The binder covers a patch of Primosomal replication protein N where a short helix lies beside the last strand of the chain, a surface of hydrophobic side chains bordered by acidic and polar ones.

The target sequence is: MIVSQENCLVLIGEVVRTPKQSTSPAGISHSQFSIDHKSIQNEAGMNRQAFVRIQVVATGDLSHLTRELIAGNVVKVTGFINRHESRNGNPLLALHAQQIEMIN

The binder is a nanobody, with this starting sequence: QLQLQESGPGLVKPSETLSLTCTVSGGSIGILDYVWGWIRQPPGKGLEWIGHIYASGRTGYNPSLENRVTISVDTSKNQFSLKLSSVTAADTAVYYCARNDSASKRRRSVDFDYRGQGTLVTVSS

Backbone model:
């Protein structure tokens, strides 16, 4: 059975703090930061406030470009969702960035 | 399709400030992958790199011009600009705005991925 490969999230949010740069044991560059999204959405005909903080992961060349980001920047991140485990072992979602656009 | 369009006065008096705006369409100036630059070509001479700017506002300038140059970016208007102060007749040139890859070593050169059509600015009394 063939399953669709579609997995796309576009989210606008405010950078919480300066991205953290790292290198995996395999030598692959990574950048991690969080964004705060706030919006008002229509759900079943009613207004719903949406508040979410999500971790963004940038890999490879894109990770180096995130050095331009600081807390308070507003960004639009296009990418895919994958599971990410926190230090506490709790499952978290991460937005793996394919493109980052500064909006401010 | 990405397009870059220069705009601003075509005539500037000596000692005044040359001011140009580049309007970007068909693409976003905020995408981190790119850097945005200004170059010029004086009559009968080669191209000269003036400087560049990132979406973040971080800049780099040609050392020969850096005390007179300011480049700025407005991501909300999808524009970036050039101000060149204290102009003389030597600043008469065709001015181009341009885009390069942020990781490219060509950031400080005249060999850009995309370039506007250019606008002539004449410095004259």
């Amino acid at each position: 059975m063939i399953v669709s490969q579609e997995n796309c999230l576009v989210l606008i949010g405010e950078v919480v703090r300066t991205p953290k740069q790292s290198t995996s044991p395999a030598g692959i560059s990574h950048s991690q930061f969080s964004i705060d999204h706030k919006s008002i959405q229509n759900e079943a005909g009613m207004n719903r406030q949406a508040f979410v903080r999500i971790q963004v992961v940038a890999t490879g060349d894109l990770s180096h470009l995130t050095r331009e980001l600081i807390a308070g920047n507003v960004v639009k991140v296009t990418g895919f969702i994958n599971r990410h485990e926190s230090r506490n072992g709790n499952p978290l979602l991460a937005l793996h960035a394919q493109q980052i656009e500064m909006i401010n | 399709q990405l397009q870059l369009q220069e705009s601003g006065p075509g005539l500037v008096k000596p000692s005044e400030t040359l001011s140009l705006t580049c309007t970007v369409s068909g693409g976003s100036i905020g995408i981190l992958d790119y850097v945005w630059g200004w170059i010029r070509q004086p009559p009968g001479k080669g191209l000269e790199w003036i400087g560049h700017i990132y979406a973040s506002g971080r800049t780099g300038y040609n050392p020969s011009l850096e005390n007179r140059v300011t480049i700025s970016v407005d991501t909300s208007k999808n524009q970036f600009s050039l101000k060149l102060s204290s102009v003389t007749a030597a600043d008469t040139a065709v001015y181009y705005c341009a885009r390069n890859d942020s990781a490219s070593k060509r950031r400080r050169s005249v060999d850009f991925d995309y370039r506007g059509q250019g606008t002539l600015v004449t410095v004259s009394s």

The structures and all effects on binding are a prediction model's presumably reasonable guesses, not measurements. Numbering is sequential along each chain and follows no antibody scheme.

At the start, the binder's CDR1 makes backbone hydrogen bonds to the target strand at I100 and M102, while CDR2 reaches target E68 on the helix. Each candidate is made from the best design so far and compared with it.

The first candidate changes L to S at position 32, in CDR1, and predicted affinity falls steeply. Binder L32 nestles against target L65, L69, I100 and M102, bridging helix and strand, and its backbone bonds to that of I100. With serine the nanobody has no reliable placement, probably because a small polar group cannot cover this greasy surface.

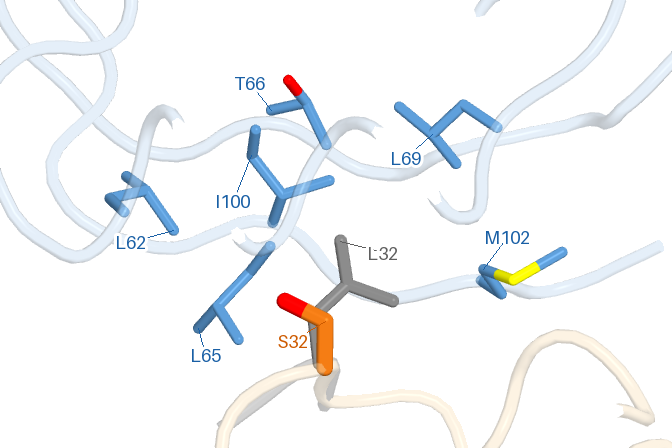
L to S at position 32, overlaid on the earlier pose, with the old side chain gray, the new one orange, and target residues including L65, L69, I100 and M102 blue. Here and below, any dashes link polar atoms that lie close in one sampled model; the text counts only contacts that most of the models share.

With L to G at position 32, the modelled interaction gets much weaker. Glycine could still make the backbone bond to target I100, yet no convincing complex forms, which suggests that the side chain's packing is needed too.

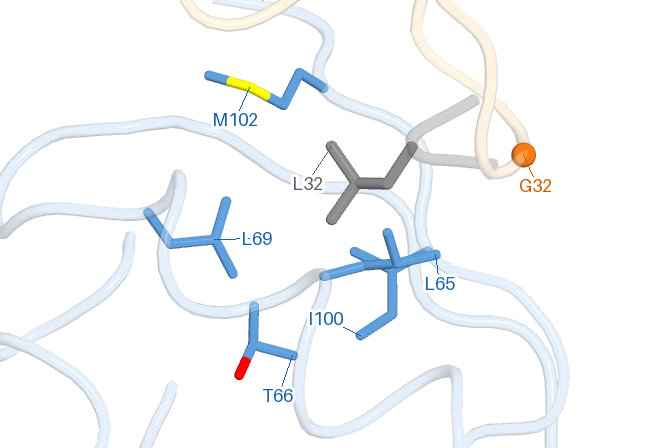
L to G at position 32, overlaid on the earlier pose near target L65, I100 and M102.

The next candidate combines L to I at position 32 with two CDR2 mutations, Y to D at position 54 and R to N at position 58. The modelled interface deteriorates badly. Binder Y54 has no stable contact to lose, but R58 forms a salt bridge with target E68. Removing that charge, adding an acid and reshaping residue 32 could each explain why the docking becomes uncertain.

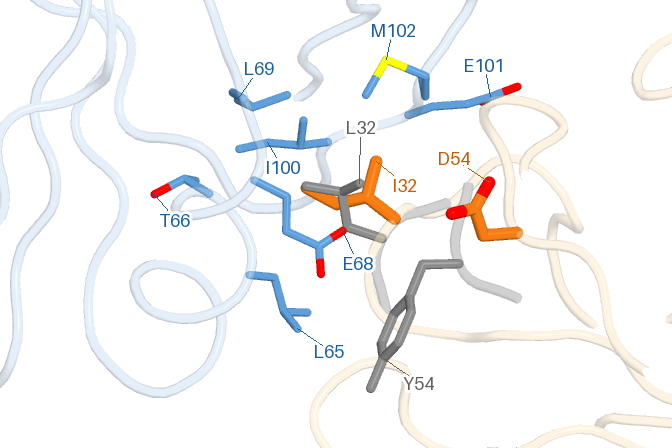
L to I at position 32 and Y to D at position 54, with target L65, E68 and M102.

Changing only L to V at position 32 makes predicted affinity fall sharply, leaving no dependable binding mode. Valine is hydrophobic, but it is shorter and branches next to the backbone, so leucine's reach and shape seem to matter as well.

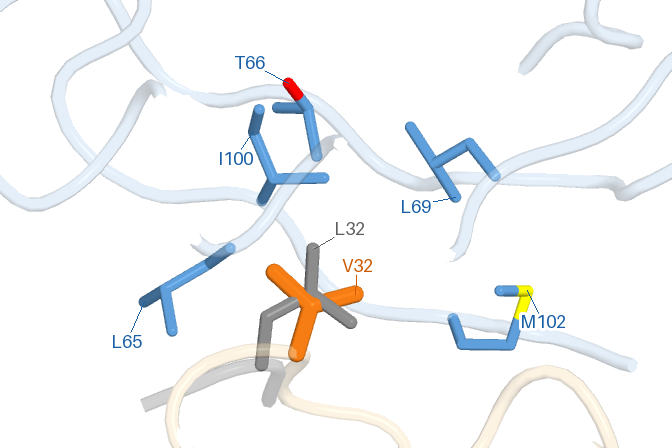
L to V at position 32, beside target L65, L69, I100 and M102.

L to Y at position 32 comes with R to H at position 58 and, in CDR3, S to V at position 102. The modelled interaction gets far weaker, and its geometry is unresolved. Tyrosine may be too bulky for the leucine's site, histidine is a poor partner for target E68, and valine replaces a serine that only grazes target L65. Their shares of the loss cannot be separated.

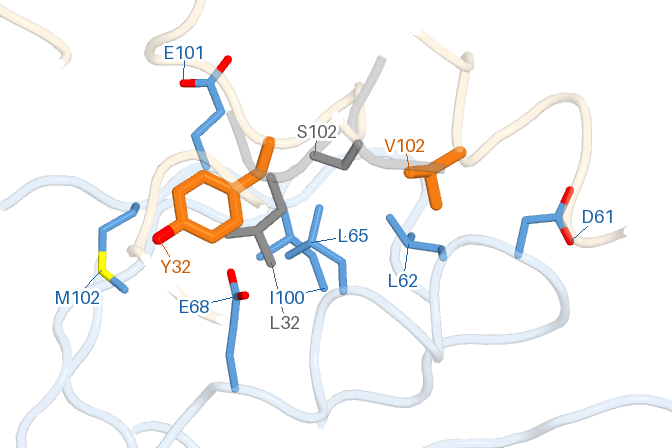
L to Y at position 32 and S to V at position 102, with target D61, L65 and I100.

Another candidate carries G to R at position 30, I to Y at position 31 and S to H at position 56, and predicted affinity falls a long way. Binder G30 shares a backbone hydrogen bond with target M102, binder I31 rests on target Q99 and E101, and S56 in CDR2 hydrogen-bonds to target E68. Larger residues may crowd these close contacts, though there is no trustworthy new arrangement to inspect.

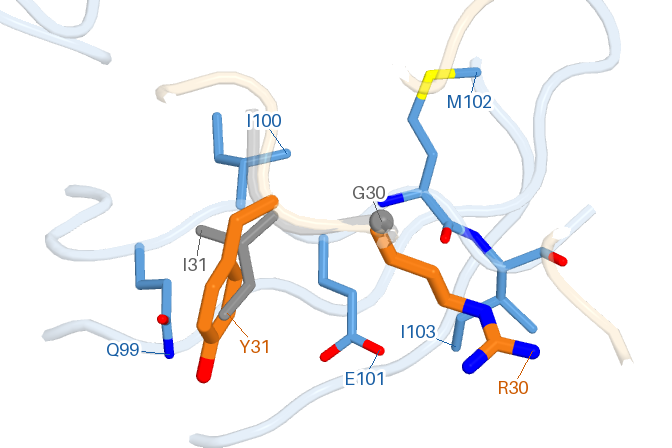
G to R at position 30 and I to Y at position 31, overlaid on the earlier pose along target Q99 to I103.

On its own, I to N at position 31 makes the modelled interface deteriorate severely, and the nanobody loses its defined position. Isoleucine presumably covers the nonpolar stems of target Q99 and E101, which asparagine would do poorly. Polar target residues do not always call for a polar partner.

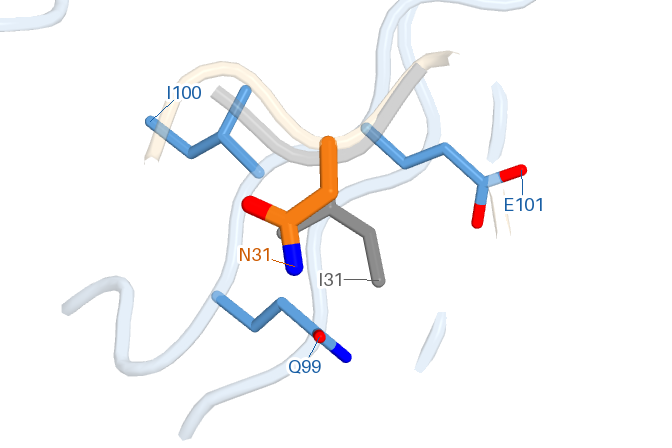
I to N at position 31, overlaid on the earlier pose beside target Q99, I100 and E101.

With D to R at position 33, in CDR1, predicted affinity rises. The aspartate lies against target L65, which the arginine only brushes, but binder A103 in CDR3 gains packing against target D61. Replacing a negative charge with a positive one near that acid may let CDR3 settle closer. The mutation is carried forward.

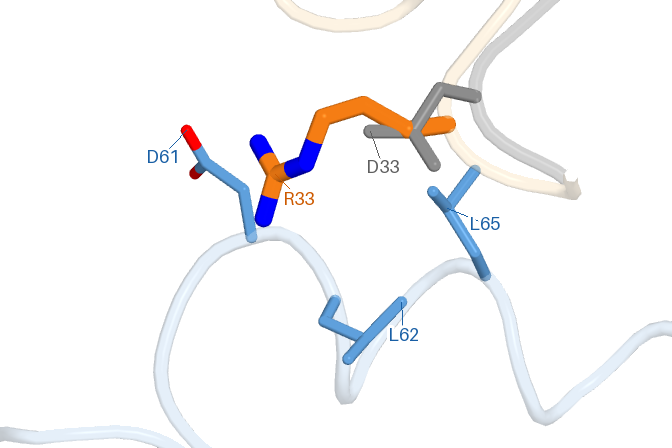
D to R at position 33, with target D61, L62 and L65.

On this background come G to K at position 30, S to K at position 56 and A to N at position 103. The modelled interaction gets much weaker, with no credible docking. The mutations alter the partners of target M102, E68 and D61 respectively, and extra positive charge apparently cannot make up for a disturbed fit.

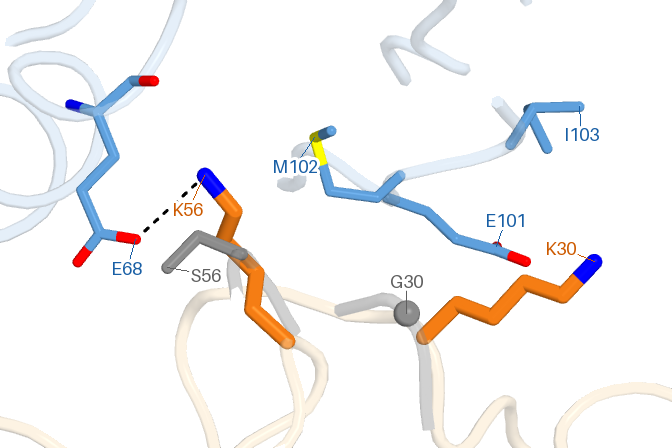
G to K at position 30 and S to K at position 56, with target E68, E101 and M102.

After G to E at position 30 alone, predicted affinity falls heavily and the binder cannot be placed with confidence. The backbone bond to target M102 may depend on glycine's small size or unusual backbone angles, and nearby target E101 could also repel the glutamate.

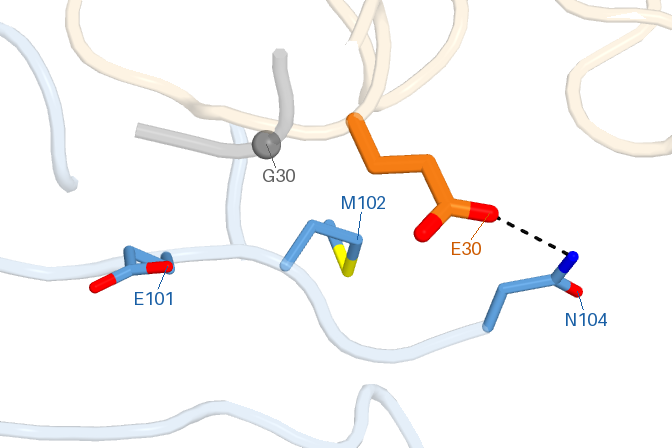
G to E at position 30, near target E101, M102 and N104.

Combining G to D at position 30, R to K at position 33 and S to R at position 102 makes the modelled interface deteriorate greatly, and no clear complex emerges. Binder R33 and S102 only skim target L65, so losing the glycine is a plausible cause, although it is not isolated here.

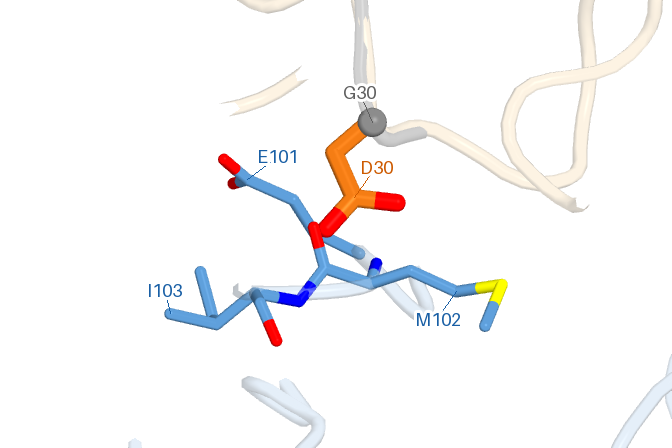
G to D at position 30, overlaid on the earlier pose near target E101, M102 and I103.

The next candidate makes three CDR1 mutations: G to I at position 30, I to S at position 31 and R to F at position 33. Its modelled interaction is far weaker and its orientation uncertain. Two residues that hold the target strand change at once, and both positions have already been sensitive to single mutations.

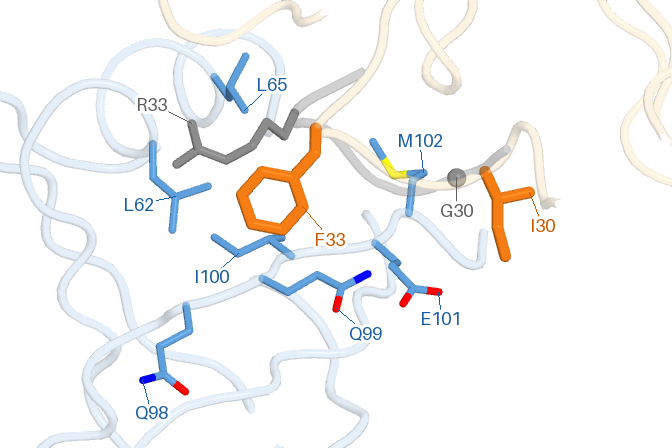
G to I at position 30 and R to F at position 33, with target L62, L65 and Q98 to M102.

With I to V at position 29, also in CDR1, the modelled interface improves. Neither residue makes a lasting contact with the target, so the contacts do not explain the gain; perhaps valine changes how the loop sits on the nanobody. V29 joins R33 in the best design so far.

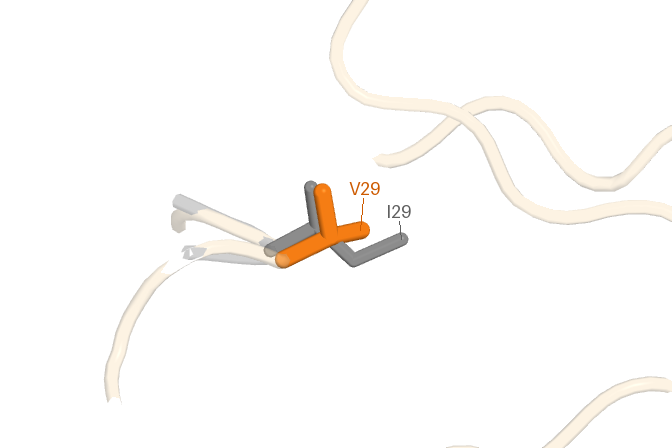
I to V at position 29, with no target residue close enough to draw.

Y to F at position 54 and G to E at position 60, both in CDR2, arrive with S to A at position 102, and the modelled interaction gets stronger. Binder A102 packs against target L65, a leucine likely to prefer a methyl group to serine's hydroxyl. Binder F54 lightly touches target E68, binder E60 makes no persistent contact, and binder S56 gains packing against target M102. No single mutation can take the credit, and all three are kept.

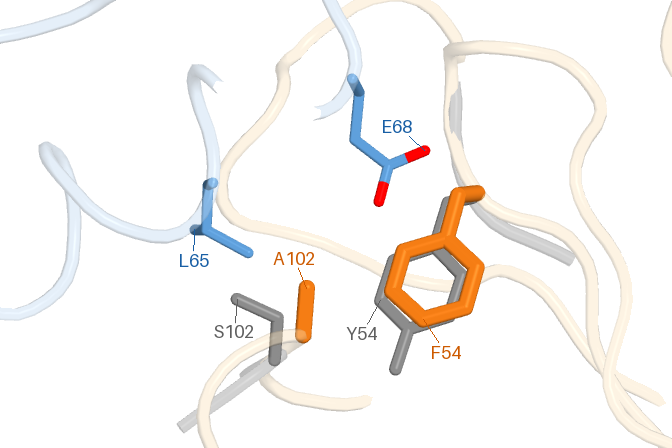
S to A at position 102 and Y to F at position 54, with target L65 and E68.

Changing R to S at position 33 leaves predicted affinity about level. The arginine now has glancing contacts with target D61, L62, L65 and Q98. Serine keeps those with the leucines, while binder S28 gains packing against target E101. A positive charge therefore seems unnecessary here, but the best design so far retains R33.

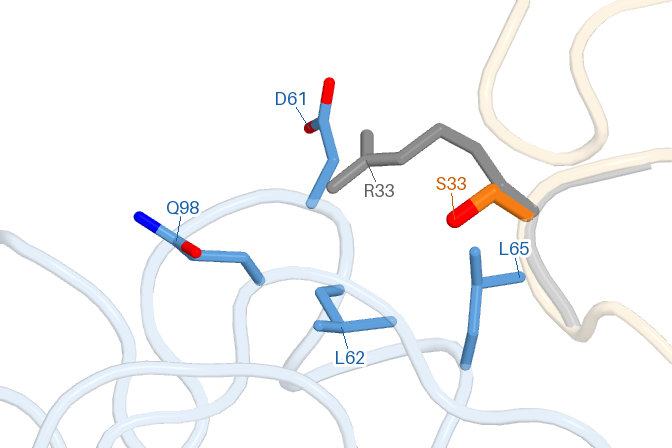
R to S at position 33, with target D61, L62, L65 and Q98.

With R to Q at position 33, the modelled interaction is essentially unchanged in strength. Glutamine leans on target L62 and Q99 and hydrogen-bonds to the backbone of Q98, while binder S56 loses its packing against target M102. These effects may cancel, and R33 stays.

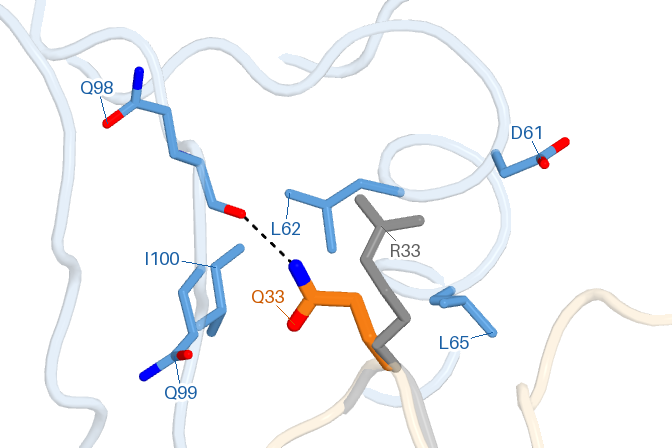
R to Q at position 33, with target L62, L65, Q98 and Q99.

The best design overall carries I to V at position 29, D to R at position 33, Y to F at position 54, G to E at position 60 and S to A at position 102. Its interface is confidently modelled, and its predicted affinity is far above that of the start.

Its sequence is: QLQLQESGPGLVKPSETLSLTCTVSGGSVGILRYVWGWIRQPPGKGLEWIGHIFASGRTEYNPSLENRVTISVDTSKNQFSLKLSSVTAADTAVYYCARNDAASKRRRSVDFDYRGQGTLVTVSS

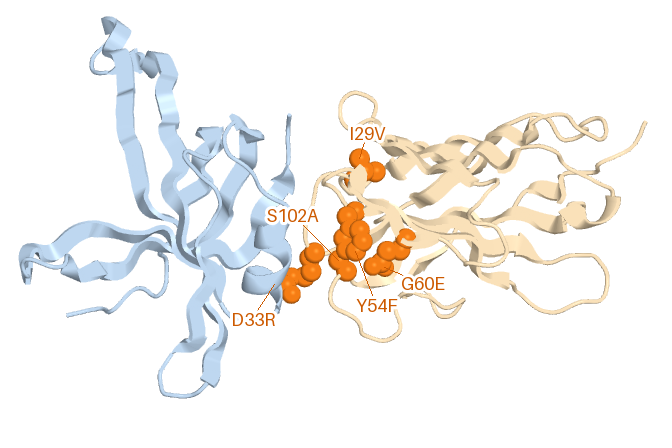
The whole final complex, with the target pale blue, the binder pale orange and the side chains that differ from the start as orange spheres.

Against this target, the predictions favor a CDR1 that bonds to the strand backbone: glycine at binder position 30, isoleucine at 31 over target Q99 and E101, and leucine at 32 between helix and strand. Around this core, the favored design keeps binder S56 and R58 as polar partners for target E68, with hydrogen bonds from binder S28 and framework T75 to target E101 and I103. Small alanines at binder positions 55, 102 and 103 meet target M102, L65 and D61 respectively.

Binder position 33 accepts arginine, serine or glutamine about equally, so avoiding aspartate there probably matters more than supplying a positive charge. Above all, the predictions argue against adding a side chain at position 30, putting a polar one at 31, or shortening the leucine at 32.